# A nanobody against the acyl-CoA thioesterase of Anaerobacterium chartisolvens

The nanobody covered a surface of the Anaerobacterium chartisolvens acyl-CoA thioesterase made of β-strands, their adjoining loops and a helix near the N-terminus, where charged side chains lay among aromatic ones. All structures were modelled, and computation rather than experiment decided whether a mutation strengthened binding, weakened it or left it alone.

Target sequence: MMDFQKYKEYFNKHDMFSVNNGMSLTDMGEGYATVELTIGETSKNYMGSMHGGLLYTMADVAAGTAIVFCGKQAVTLTAHTEYIKPAFSGKVIAEAKMIAFGRTISRCEVEVRSEDGTLYSKSIITMFITDKDIPIIETI

Starting nanobody: QVQLQESGGGLVQPGGSLRLSCAASGDISKFRTVGWYRQSPGKQRELVATIHNKYGASHVYSVKGRFTISRENAKNAWYLQMNSLKPEDTGVYYCHARLSSSSESWGQGTQVTVSS

Backbone model:
């Protein structure tokens, strides 16, 4: 059985791509996850809005985390992202929900929004579930 | 400390239906997720369906269209309606609740047997 509090603490300390981009995993469970980021100088493209790649990265992390409960390592197989509105400032929240799940494939819907509910992007992300177990995490 | 109790299991022929119930000892309105898992002989326990309090229901591919999860907060209960049952659906079914990132509860299990 996975301890989700320990998983969140480990991820937020050691997933260096997320840490270096100001992302944090704030909630997770069976078929859901939440990733948050506050837009800063390094979040932006050259035109002053949040980089589309960072919006996608938040969604990808959320989708992968939503299926951690299954105990198996997973990788992104395919993703489709629609960019709805640019983001310029404030907190950004990615919320993943599992819409389909099987032994080998999961599909998550991820919405990325402002605190006020403005939709920045919407993704459908398909994960390939491997046979490899997620290592047991013991946090100090 | 929330306790969970399953009921409604039994023996049924292929193509038949059963409805499982999970009764909780306390208020379920703030549970983050309620769900059903099953364990076939010699296999690991696997997810069947969940309801998240915000995001709604999700079913695994193998039961989608045949099983439906539902919840009644007023009765502190949730259910699994199982239609078009197949022999591969045989197993022990457990109800599950997640209260927080660090808190969850399981039922004792109810046997479902689908055979001719």

Residues are numbered sequentially along each chain, not by an antibody scheme. In the starting model, binder Arg32 in CDR1 paired with target Asp27, while CDR2 lay against target Tyr32, Glu95, Lys97 and Met98. CDR3 met target Phe4, Gln5, Lys8 and Glu30, and the framework rested on target Phe69 and Phe101.

Every mutation was in the nanobody. Each mutant was built on and compared with the reference, the best design up to that point.

## 1. R98Y/S101Y

R98Y/S101Y, both in CDR3, was predicted to impair binding severely. In the reference, binder Arg98 packed against target Phe4 and Glu30 and formed a salt bridge with the latter, while binder Ser101 lay against target Phe4 and Gln5 and hydrogen-bonded to Lys8. The mutant had no reliable pose. Lost charge at 98 and added bulk at 101 were both plausible causes.

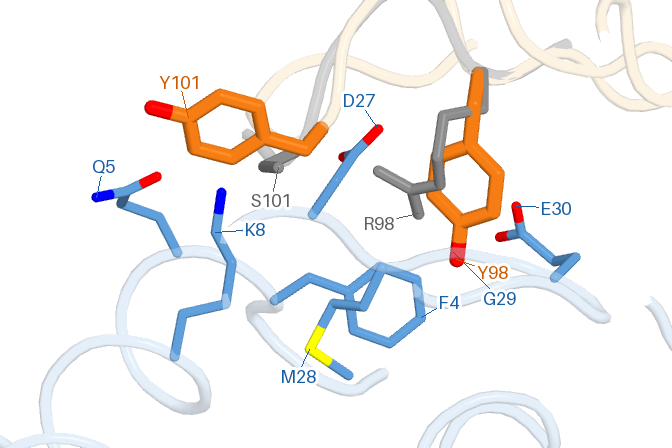
R98Y/S101Y laid onto the reference pose near target Phe4, Lys8 and Glu30, with old side chains gray, new ones orange and target residues blue. In every panel, a dashed line is a polar contact in that particular model; the text follows the consensus of the predictions, so the two can differ.

## 2. S58K/S102Y

This pair was computed to be highly unfavorable. Binder Ser58 in CDR2 had hydrogen-bonded to the backbone of target Met98, whereas Ser102 in CDR3 only grazed target Gln5. Both replacements were much larger, but without a dependable model of the complex, neither could be singled out.

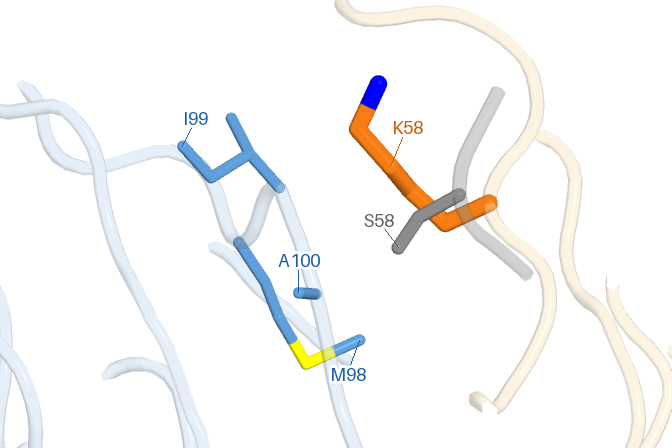
S58K beside target Met98, Ile99 and Ala100.

## 3. S101R/E104F

The CDR3 mutant S101R/E104F was predicted to impair binding greatly. Binder Arg101 gained a salt bridge to target Asp27 and hydrogen bonds to Phe4 and Gln5, but put a positive charge near target Lys8, the serine's former partner. Binder Phe104 packed on target Met1, ending the like-charge approach of Glu104 to target Glu30, while binder His96 lost its Glu30 contact. Repulsion from Lys8 may have contributed, though the many new contacts left the size of the setback unexplained.

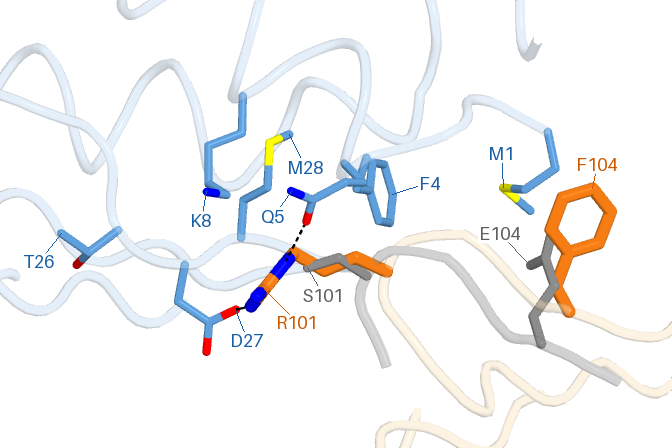
S101R/E104F with target Met1, Phe4, Gln5, Lys8 and Asp27.

## 4. T50D/S101D

T50D/S101D was computed to be very unfavorable, and no convincing pose emerged. Binder Thr50 in CDR2 had just brushed target Glu30, so an aspartate there risked repulsion. Binder Asp101 might have paired with target Lys8, but target Asp27 was also nearby.

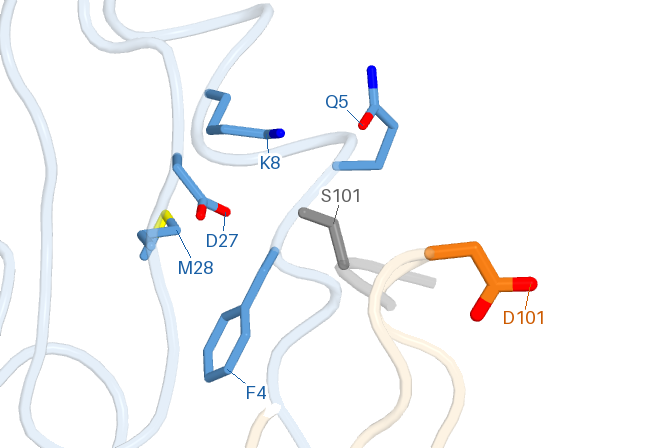
S101D superimposed on the reference pose near target Lys8 and Asp27.

## 5. R98Y/S101E

A large impairment of binding was predicted for R98Y/S101E, which could not be placed reliably. Tyrosine again removed the charge that paired binder Arg98 with target Glu30. Whatever attraction binder Glu101 offered target Lys8 did not rescue the complex.

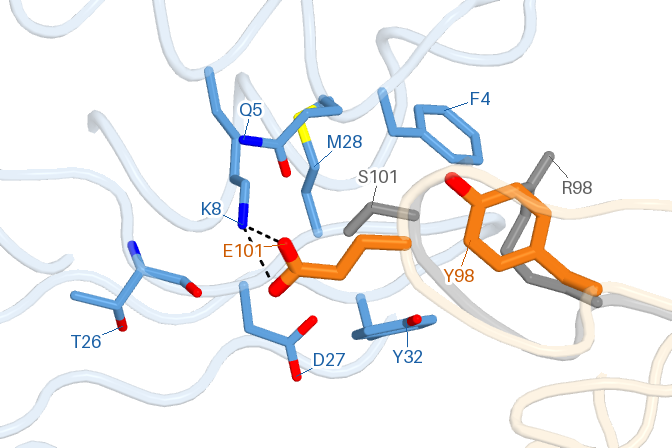
S101E and R98Y with target Phe4, Lys8, Asp27 and Tyr32.

## 6. S58K/S101N

S58K/S101N was predicted to impair binding. Binder Lys58 packed on target Met98 in place of the serine's hydrogen bond. Binder Asn101 made backbone hydrogen bonds to target Phe4 and Gln5 but lost the bond to Lys8. Despite further new hydrogen bonds to target Tyr32 and Asp3, packing was lost between binder Tyr61 and target Phe101 and Gly102, and between binder His96 and target Glu30. Since a pose survived with Lys58, S102Y probably contributed to the result for mutant 2.

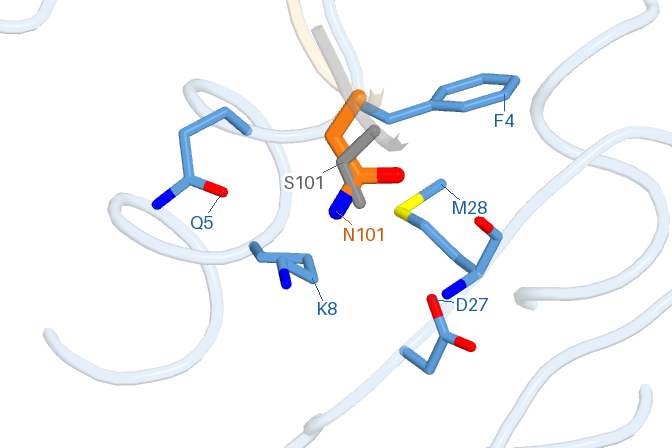
S101N beside target Phe4, Gln5 and Lys8.

## 7. Y55K/S101I

Y55K/S101I was computed to be strongly unfavorable, leaving the binding mode uncertain. Binder Tyr55 in CDR2 had packed against target Tyr32, Glu95 and Lys97 and hydrogen-bonded to Glu95. Lysine exchanged that ring for a flexible, charged chain, while isoleucine at 101 brought branched bulk toward the target's N-terminal helix.

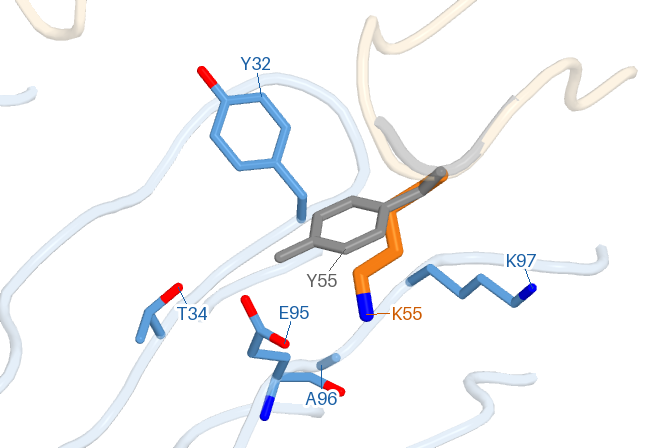
Y55K laid onto the reference pose near target Tyr32, Glu95 and Lys97.

## 8. H52Y/R98Y

Together, H52Y and R98Y were predicted to impair binding sharply. Binder His52 in CDR2 had rested on target Tyr32, and no trustworthy pose showed whether a larger ring could do likewise. R98Y had now fared badly even with binder Ser101 intact, adding weight to the salt bridge with target Glu30.

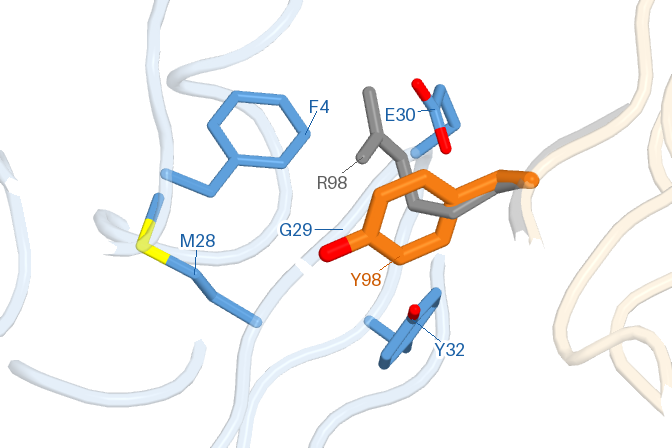
R98Y placed on the reference pose near target Phe4, Glu30 and Tyr32.

## 9. Y55K/E104D

Y55K/E104D was predicted to leave binding about unchanged, so the starting design remained the reference. Binder Lys55 kept the packing on target Tyr32 and Lys97, and both it and binder Ala57 gained backbone hydrogen bonds with Lys97. It also formed a salt bridge with target Glu95, but binder Lys54 lost its own, suggesting an exchange with little net gain. Binder Asp104 remained a like charge near target Glu30. The tolerance of Lys55 here pointed to S101I as the likelier problem in mutant 7.

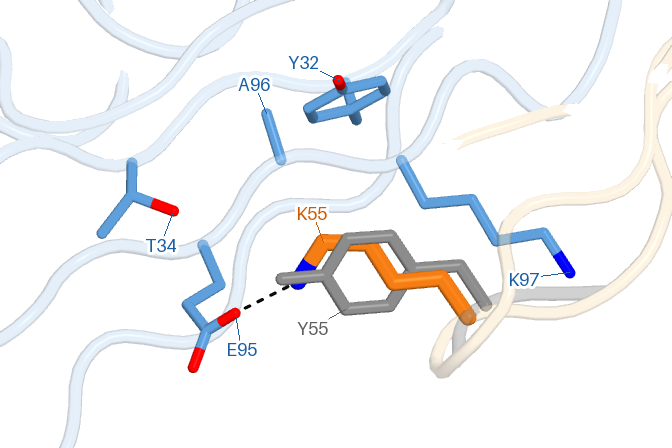
Y55K with target Tyr32, Glu95 and Lys97.

## 10. R32L/T50D

R32L/T50D was computed to be deeply unfavorable and yielded no credible complex. Leucine in CDR1 could not replace the salt bridge from binder Arg32 to target Asp27, and binder Asp50 again added an acid near target Glu30. Either could have spoiled the match to this acidic stretch.

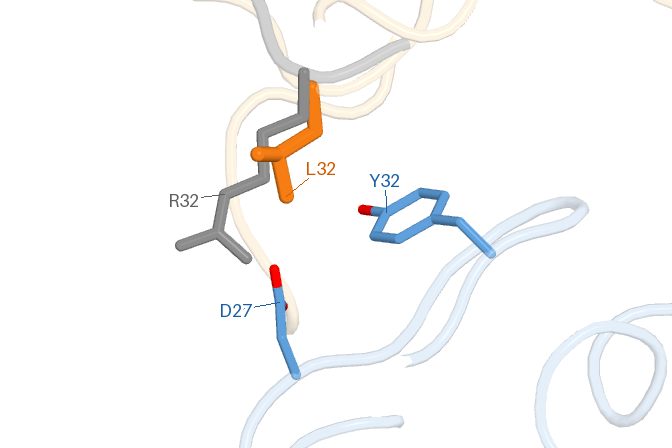
R32L overlaid on the reference pose beside target Asp27 and Tyr32.

## 11. S58G/R98L

Binding was predicted to be badly impaired by S58G/R98L, and the pose became unreliable. Glycine removed the hydroxyl that bonded to the backbone of target Met98. Leucine at binder position 98 offered hydrocarbon for target Phe4 but no charge for Glu30.

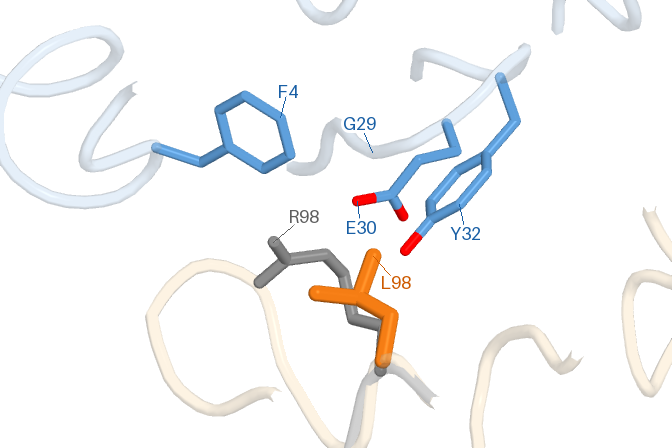
R98L laid onto the reference pose near target Phe4 and Glu30.

## 12. Y55W/R98W

The double tryptophan mutant Y55W/R98W was computed to be highly unfavorable, with no settled placement. The larger rings offered more packing surface, but sacrificed the binder's hydroxyl facing target Glu95 and its positive charge facing target Glu30.

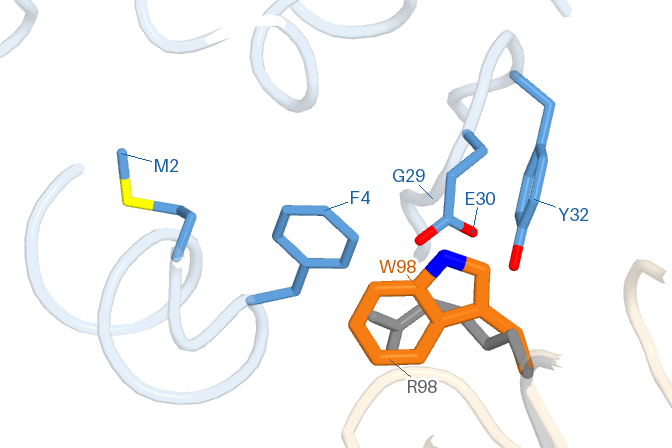
R98W superimposed on the reference pose near target Phe4, Glu30 and Tyr32.

## 13. S58F/R98F

S58F/R98F was predicted to impair binding heavily, and its modelled position was unreliable. Phenylalanine could preserve neither the hydrogen bond from binder Ser58 to target Met98 nor the salt bridge from binder Arg98. The nearby ring of target Phe4 apparently did not make an aromatic residue an adequate substitute for the arginine.

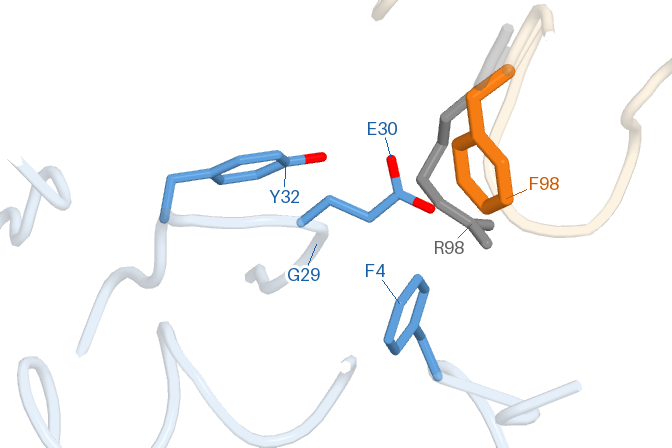
R98F with target Phe4, Glu30 and Tyr32.

## 14. S100N/S101A

S100N/S101A, in CDR3, was predicted to improve binding and became the reference. Binder position 100 made no consistent target contact as either residue. Binder Ala101 still packed on target Phe4 and Gln5, giving up the hydrogen bond to Lys8, which therefore seemed dispensable. Every larger residue tried at 101 had appeared in a poorer mutant, suggesting that a small side chain fitted this helix best. An indirect effect of Asn100 on the loop could not be excluded.

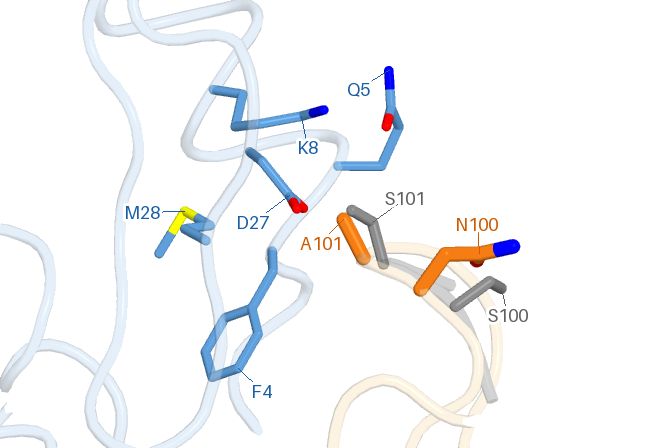
S101A/S100N near target Phe4, Gln5 and Lys8.

## 15. Y55S/R98S

Against the new reference, Y55S/R98S was computed to be very unfavorable and gave no dependable pose. Serine was probably too short to reproduce the packing of binder Tyr55 on target Tyr32 and Lys97, and it could not supply the charge that binder Arg98 presented to target Glu30.

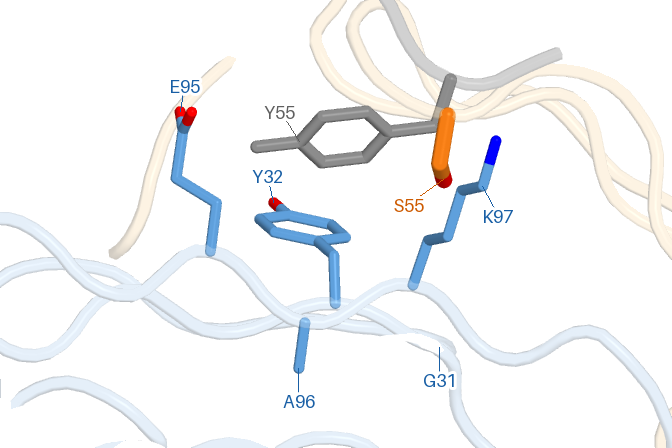
Y55S placed on the reference pose near target Tyr32, Glu95 and Lys97.

## 16. Y55N/H96R

A major impairment of binding was predicted for Y55N/H96R, whose placement was uncertain. Asparagine shortened the binder's reach across target Tyr32 and Lys97. In CDR3, binder His96 had packed on target Glu30. Arginine suited that acid in principle, but may have crowded a partner already engaged by binder Arg98.

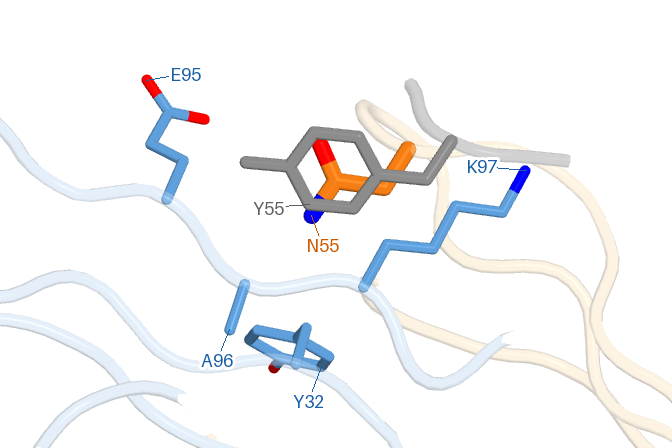
Y55N beside target Tyr32, Glu95 and Lys97.

## 17. Y55I/S102N

Y55I/S102N was computed to be strongly unfavorable. Binder Ile55 packed on target Gly31, Tyr32 and Lys97 but could not hydrogen-bond to Glu95, and binder Lys54 also lost its salt bridge to that acid. Binder Asn102 made fuller contact with target Gln5, while binder Arg32 and Thr33 lost their packing on target Tyr32. Leaving Glu95 without these polar partners was a plausible cause, since the tolerated Lys55 of mutant 9 had kept it paired.

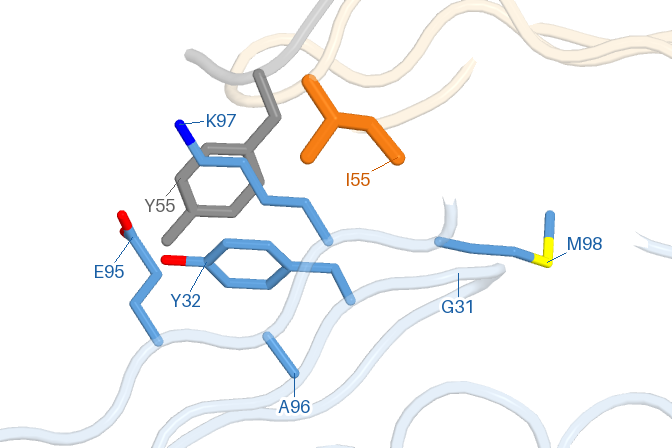
Y55I with target Gly31, Tyr32, Glu95 and Lys97.

## 18. R32K/S58V

R32K/S58V was predicted to improve binding and replaced the reference. Binder Lys32 retained the arginine's salt bridge to target Asp27 and its packing on target Tyr32. Binder Ser58 had by now only grazed target Met98 and Ile99, whereas valine packed on Met98. Binder Tyr55 lost packing on target Glu95 but kept its hydrogen bond. A compact nonpolar group against the methionine may explain the gain, though the mutations were not tested separately.

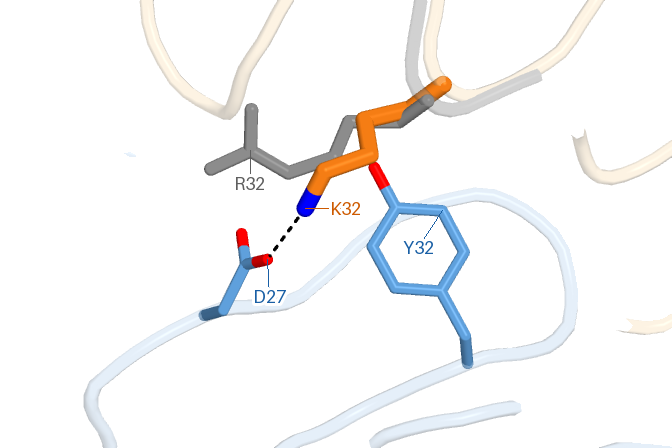
R32K beside target Asp27 and Tyr32.

## The best design and what the target wants

The best design carried R32K/S58V/S100N/S101A. Its interface was modelled with confidence, and it was predicted to bind far better than the starting nanobody.

Final nanobody: QVQLQESGGGLVQPGGSLRLSCAASGDISKFKTVGWYRQSPGKQRELVATIHNKYGAVHVYSVKGRFTISRENAKNAWYLQMNSLKPEDTGVYYCHARLNASSESWGQGTQVTVSS

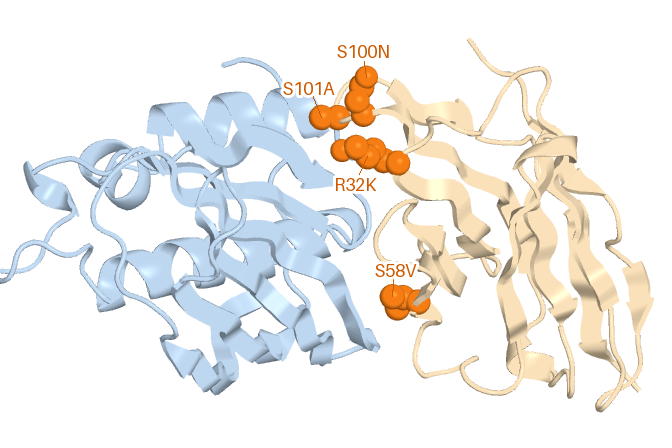
The final complex, with the target pale blue, the binder pale orange and side chains that differ from the start as orange spheres.

Because mutations came in pairs, preferences at single positions remained inferences. The predictions favored partners for the target's acids: binder Arg98 for Glu30, a positive residue at binder position 32 for Asp27, and binder Lys54 and Tyr55 for Glu95. At 55, tyrosine combined reach with hydrogen bonding, and lysine was the only alternative seen in a tolerated mutant.

They also favored modest side chains at close contacts, with binder Ala101 against the target's N-terminal helix and binder Val58 on target Met98. Binder His52 on target Tyr32 and His96 on target Glu30 were retained, as were the untested framework contacts from binder Leu47 to target Phe69 and from binder Val60 and Tyr61 to target Phe101.

The predictions argued against uncharged residues at binder position 98, anything larger than serine at 101, an acid at 50, and substitutions that left target Asp27 or Glu95 unpaired. Extra contacts alone did not ensure better predicted binding.